# Redesigning a minibinder against a VapC family toxin

The target was a type II toxin-antitoxin system VapC family toxin from Bacteroidota.

Target sequence: MNGNKVVLDSNIIIYLTKKQVEGTFLLNYDEVYVSIVAYMEVLGFHFTDPQEQQGTEEFLRQVEIIHTDFLIADFVIGYRKTRKIKLPDAITLATARRLNADLITVNEQDFRGLDPLVRIVVPPLIDR

Starting binder sequence: MPEFFKGFPPEALRVLERLYREYRAARRRLESGEGLTPEEREEDEEEARRAVRTMAIIIFVFALQLN

Folding the sequences together gives this model.
Amino acid sequence: MNGNKVVLDSNIIIYLTKKQVEGTFLLNYDEVYVSIVAYMEVLGFHFTDPQEQQGTEEFLRQVEIIHTDFLIADFVIGYRKTRKIKLPDAITLATARRLNADLITVNEQDFRGLDPLVRIVVPPLIDR
Amino acid sequence: MPEFFKGFPPEALRVLERLYREYRAARRRLESGEGLTPEEREEDEEEARRAVRTMAIIIFVFALQLN
């Protein structure tokens, strides 16, 4: 019913390209999105391995990037009045809310219970 | 069987096949042309674009993780 849309947080994108999470969760979704702030966080990340950086850049060229509009901003404002949450995290959550999408993250703690209309999904990490 | 998809899990291949069928169906509706309103045409074009984009994402991620 909520459609098969997903927003990826920045850490999930990094984990995908570093092979620290399996991409199998993508198979549950028809539409994959990334907020503009998650895009900025990922490309601002200092990769030690140039091949991981290149793979991450190529991944982001294929994903639809969602810019922050006033509807997203209104959700962000509400979240930050409710809880001490970092602005990029609030924008990523608000982007998922705006799109009626799930949010995939490596750690749900910053998001848990903040917006009951956004399902938070934590995929299994790959054991080493 | 394309060598490129060697090692992809069967579920990924099934999803890629479904997306390809959705893409082809949208393309057939657009190519027939008859009776589509501008809104219906735009919806079919967006469906085709989304299917291709999602296929590309899946292919890229699984190919990357197999290497």

All structures and binding outcomes here were computed predictions, and none was checked by experiment.

## Trial 1: L64W

L64, near the end of the binder's second helix, rested against target T17 and G55. Changing it to tryptophan increased predicted affinity, and this design became the reference. W64 kept those contacts, reached target Q51 and E52, and hydrogen-bonded to the backbone of T17. The indole probably helped by offering both a broad surface and a hydrogen-bond donor.

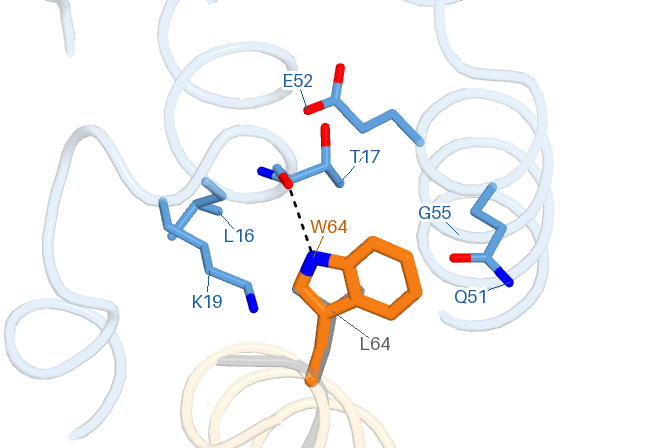
L64W beside target T17, Q51, E52 and G55, with the old side chain in gray, the new one in orange and target residues in blue. Dashes in these pictures mark polar contacts in a single prediction; the discussion ignores those that don't recur across predictions.

## Trial 2: A12R, I58T and F62N

Binder A12, on the first helix, and I58 and F62, on the second, converged on target L27, with F62 also covering target G23 and T24. The variant was predicted to bind far more weakly than the reference. It could not be placed reliably on the target, so there were no new contacts to interpret. Surrounding a leucine with charged and polar groups likely spoiled a hydrophobic cluster, though no single change could be blamed.

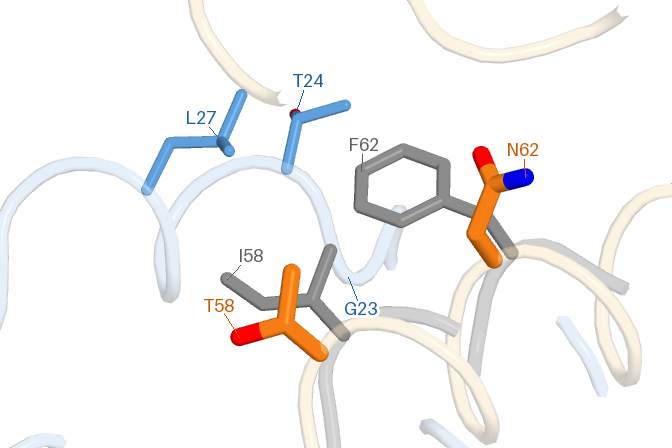
F62N and I58T, shown with target G23, T24 and L27.

## Trial 3: E22R

E22, on the binder's first helix, had no lasting contact with the target. Reversing its charge left predicted affinity essentially unchanged, and the reference stood. R22 formed a salt bridge with target D30, but such a pair may barely repay the cost of shedding water.

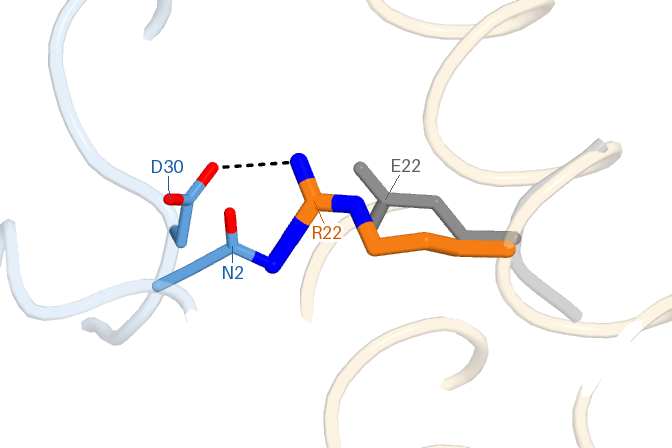
E22R near target N2 and D30.

## Trial 4: F62I

The ring of binder F62 lay across target G23, T24 and L27. With isoleucine there, the design scored level with the reference and was not kept. I62 only grazed L27, which suggested that the ring's wider coverage was dispensable, at least with a hydrophobic replacement.

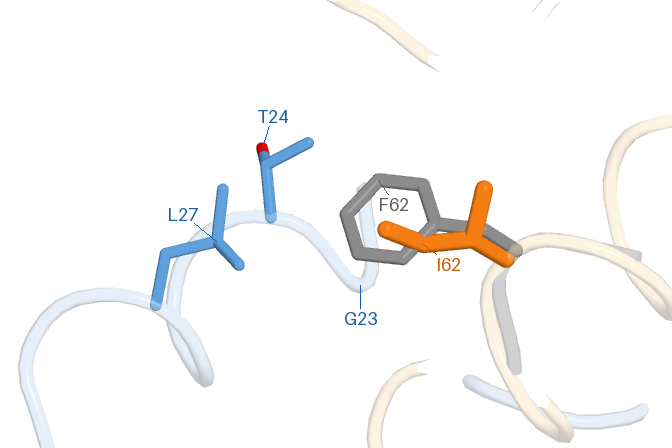
F62I opposite target G23, T24 and L27.

## Trial 5: I58V, F60K and F62W

On the binder's second helix, I58 touched target L27, F60 lay against target G55, E58 and F59, and F62 covered target G23, T24 and L27. Predicted affinity decreased sharply, and the changes were dropped.

V58 and W62 retained their predecessors' partners. K60 formed a salt bridge with target E58 and touched target Q62, but left G55 and F59. Elsewhere, binder R53 reached target Q62 and binder W64 reached target K19. Losing the F60 ring was a plausible cause, although that change was never tested alone.

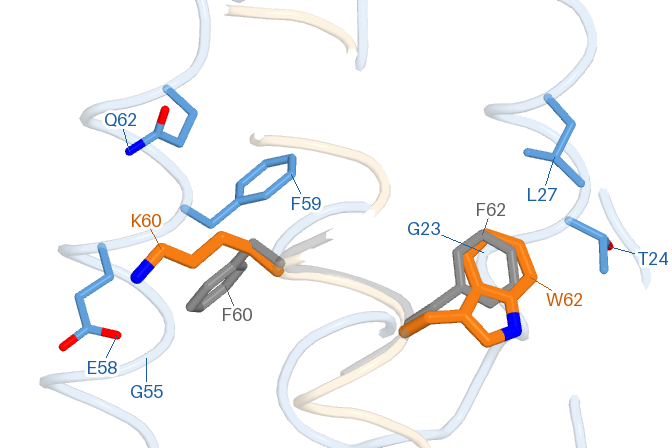
F62W and F60K with target G23, T24, L27, G55, E58, F59 and Q62.

## Trial 6: W64Y

Binder W64 hydrogen-bonded to the backbone of target T17 and contacted T17, Q51, E52 and G55. The tyrosine variant was predicted to bind about as tightly, so tryptophan stayed. Y64 preserved the hydrogen bond and the T17 and G55 contacts, exchanging Q51 and E52 for target K19. An aromatic ring carrying a donor seemed to matter more than reaching Q51 and E52.

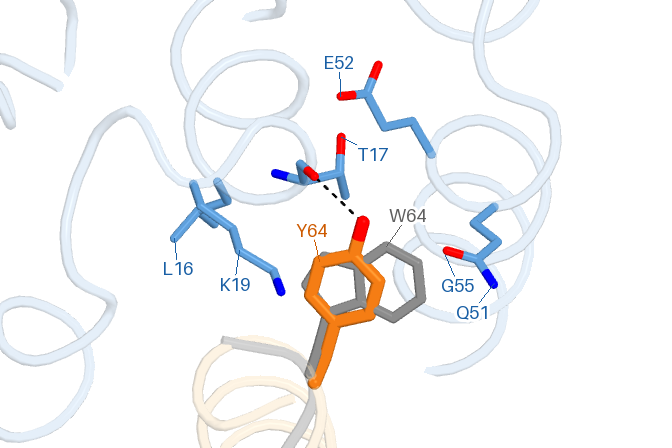
W64Y among target T17, K19, Q51, E52 and G55.

## Trial 7: E11D

E11, on the binder's first helix, leaned against target L27. Shortening it to aspartate made no appreciable difference to predicted affinity, and E11 remained. D11 scarcely reached the leucine, so this contact probably contributed little.

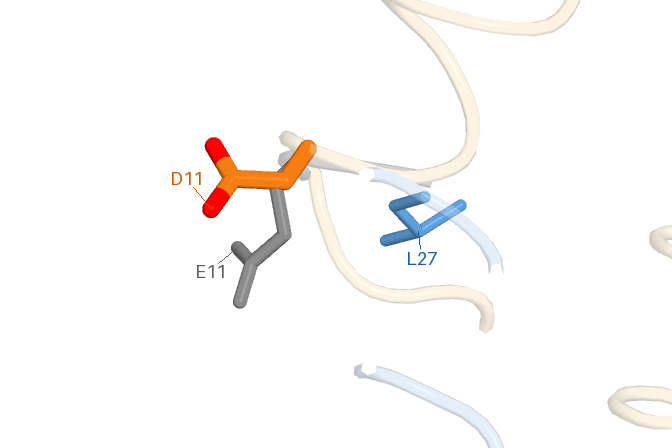
E11D next to target L27.

## Trial 8: V15M, I57M and W64S

Binder V15, on the first helix, touched target L27. On the second, I57 sat against target V32, Q62 and V63, while W64 occupied the site around target T17. The combination scored far below the reference and was discarded.

M15 still touched L27, and M57 traded V63 for target L26 and F59. S64 lost the ring's contacts, leaving a hydrogen bond from its backbone to target K19. Neighbouring binder Q65 also lost its bond to the backbone of target L16. Removing the aromatic ring was the likeliest cause, but the methionines could have contributed.

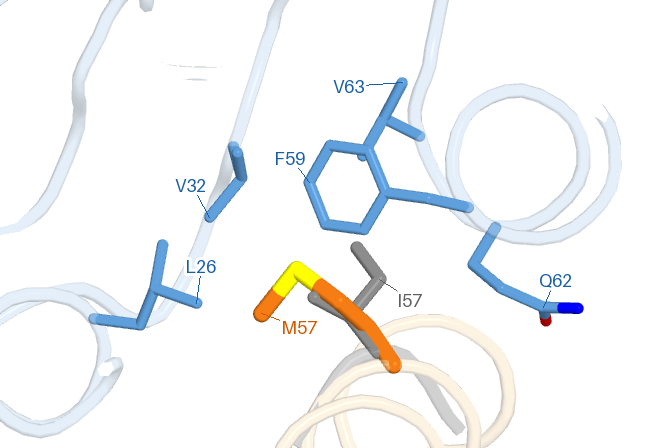
I57M with target L26, V32, F59, Q62 and V63.

## Trial 9: W64R

Arginine replaced the binder tryptophan that bonded to target T17 and spanned target Q51, E52 and G55. A large decrease in predicted affinity followed, and W64 was retained. R64 made only glancing contact with those residues and target K19, and formed no salt bridge with E52. A flexible, charged chain apparently could not settle where the ring had.

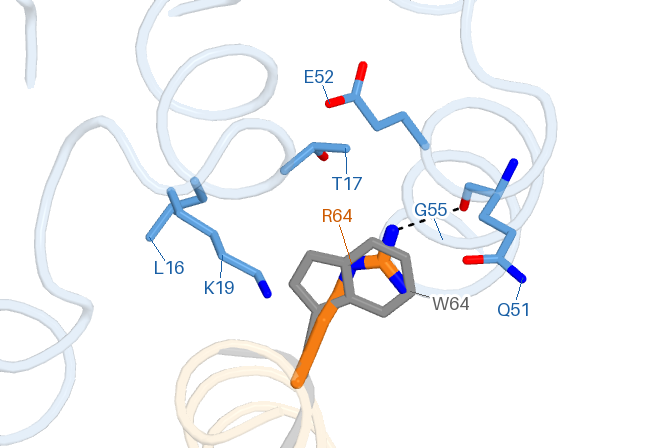
W64R facing target T17, K19, Q51, E52 and G55.

## Trial 10: I57V

Binder I57 nestled against target V32, Q62 and V63. Trimming it to valine gave a design that scored alongside the reference without replacing it. V57 kept Q62 and V63 and touched target L26 instead of V32, so this patch seemed to accept either branched hydrophobic residue.

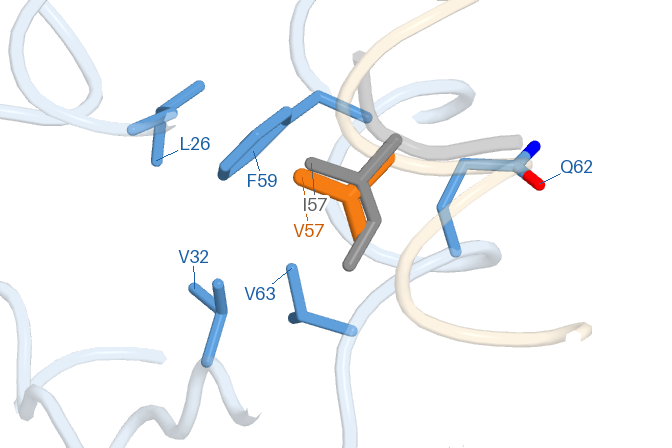
I57V beside target L26, V32, F59, Q62 and V63.

## Trial 11: Q65L

Q65, near the binder's C terminus, hydrogen-bonded to the backbone of target L16, V21 and G23. The leucine variant was predicted to bind more weakly and was set aside. L65 touched L16 but made none of those bonds. The glutamine amide probably satisfied main-chain polar groups that a hydrocarbon could not.

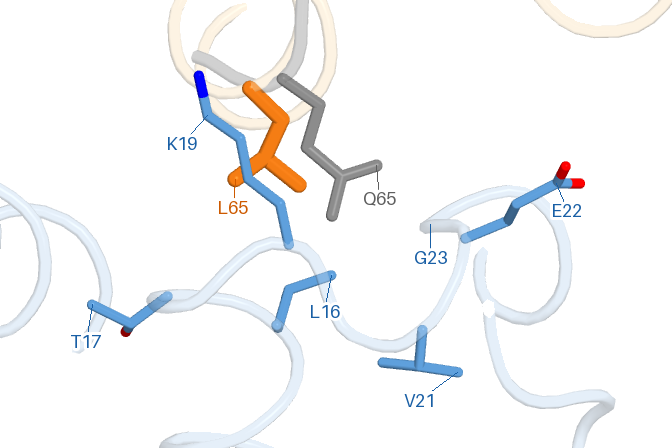
Q65L with target L16, V21, G23 and their neighbours.

## Trial 12: R50N

R50, on the binder's second helix, lay against target E31 in a salt bridge. Predicted affinity held steady with asparagine, and the reference was unchanged. N50 still touched E31 and hydrogen-bonded to it, perhaps compensating for the lost charge pair.

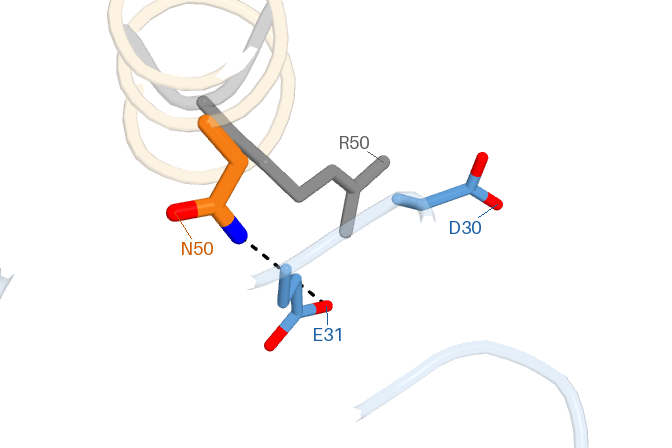
R50N near target D30 and E31.

## Trial 13: E11Q

This change removed the charge from binder E11, which bordered target L27. The design scored about the same as the reference and was not adopted. Q11 maintained the contact, suggesting that charge mattered little here.

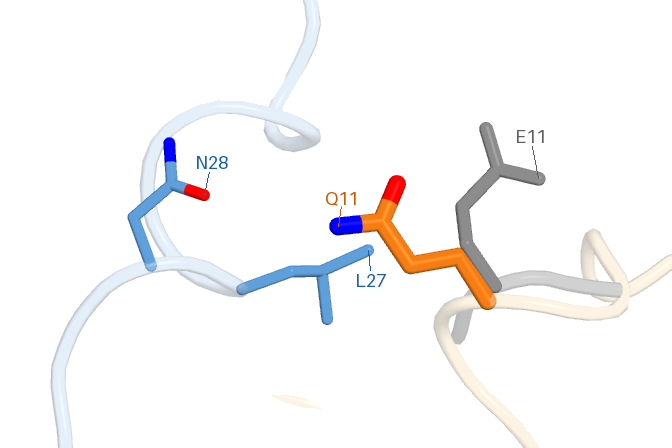
E11Q alongside target L27 and N28.

## Trial 14: A12V, I57V and W64L

Binder A12 touched target L27, binder I57 met target V32, Q62 and V63, and binder W64 held the T17 site on the target. Together the changes decreased predicted affinity, and none was kept.

V12 stayed on L27, and V57 behaved as in trial 10. L64 touched target T17 and K19 but lost the bond to T17, and binder F62 slipped off L27. Since I57V alone had been neutral and leucine had scored below tryptophan in trial 1, W64L was the most likely cause.

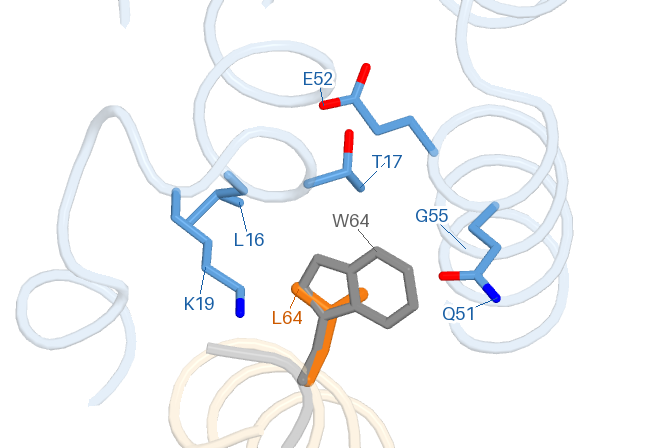
W64L with target T17, K19, Q51, E52 and G55.

## Trial 15: E22R, R50M and R53K

Binder E22 had no stable target partner, while R50 and R53, on the second helix, formed salt bridges with target E31 and E64 respectively. This variant was predicted to bind more tightly and became the reference, carrying W64 with it.

R22 now paired with both target D30 and E31, while M50 lay across target E31, Y33 and E64. K53 kept the E64 bridge and hydrogen-bonded to the backbone of target Q62. Binder L19 also reached D30, binder R49 paired with E64, and binder I57 shifted from target V32 to F59.

E22R alone had been neutral, so the changes may have cooperated, with R22 taking over the E31 charge pair while methionine added nonpolar contact. Their separate shares were not resolved.

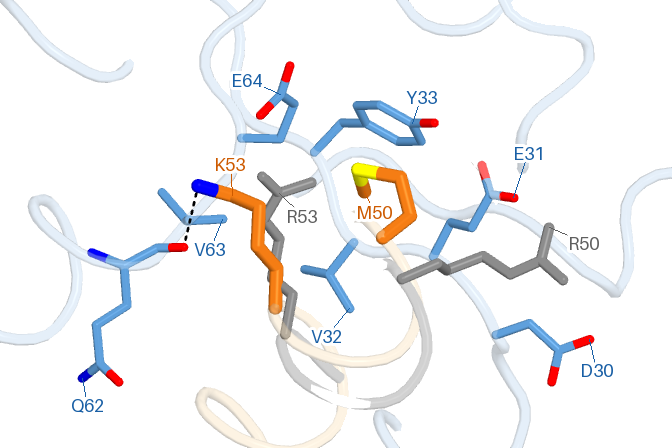
R50M and R53K opposite target E31, Y33, Q62 and E64.

## Trial 16: M50R, K53R and W64L

These changes restored starting residues to the binder. M50 had covered target E31, Y33 and E64, K53 had engaged target Q62 and E64, and W64 had filled the site around target T17. The result scored below the reference, which stood.

R50 regained the E31 bridge but left Y33 and E64, and binder R49 lost its E64 bridge. R53 preserved the lysine's interactions. L64 still touched T17 but lost the hydrogen bond to it, along with target Q51, E52 and G55. The contacts thus pointed to binder positions 64 and 50 more than 53.

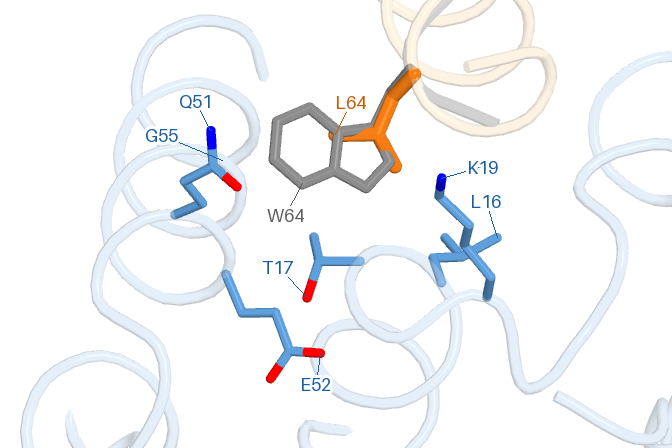
W64L amid target L16, T17, K19, Q51, E52 and G55.

## Trial 17: A63H

A63, on the binder's second helix, made no persistent target contact. Histidine left predicted affinity about where it was and was not carried forward. H63 found no partner either, presumably because it lay outside the interface.

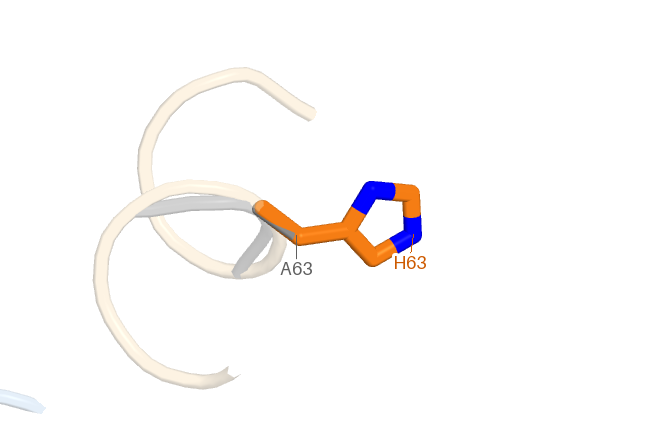
A63H, with no target residue close enough to be drawn.

## The final design and what the target wants

The best design came from trial 15. It carried E22R, R50M, R53K and L64W, and was predicted to bind more tightly than the start, with a confidently modelled interface.

Final binder sequence: MPEFFKGFPPEALRVLERLYRRYRAARRRLESGEGLTPEEREEDEEEARMAVKTMAIIIFVFAWQLN

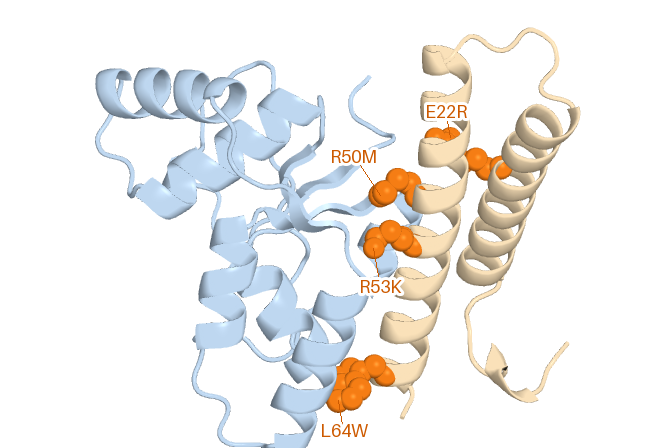
The final complex, with the target in pale blue, the binder in pale orange and side chains that differ from the start as orange spheres.

The predictions most clearly favored an aromatic hydrogen-bond donor, tryptophan or tyrosine, at binder position 64 against target T17, followed by glutamine at 65 to bond with the target backbone. Leucine at either position, and especially arginine at 64, was disfavored.

They also favored a hydrophobic centre, with binder A12, V15, I58 and F62 around target L27, and binder I57, F60 and V61 around target F59. Smaller hydrophobic residues were tolerated at 57 and 62. Polar residues at 12, 58 and 62 and lysine at 60 looked best avoided, though that evidence came only from combined changes.

Against the target's acidic D30, E31 and E64, the preferred arrangement combined basic binder residues at 18, 22, 49 and 53 with methionine at 50. Adding or removing a salt bridge by a single change made little predicted difference, as did the changes tried at binder positions 11 and 63.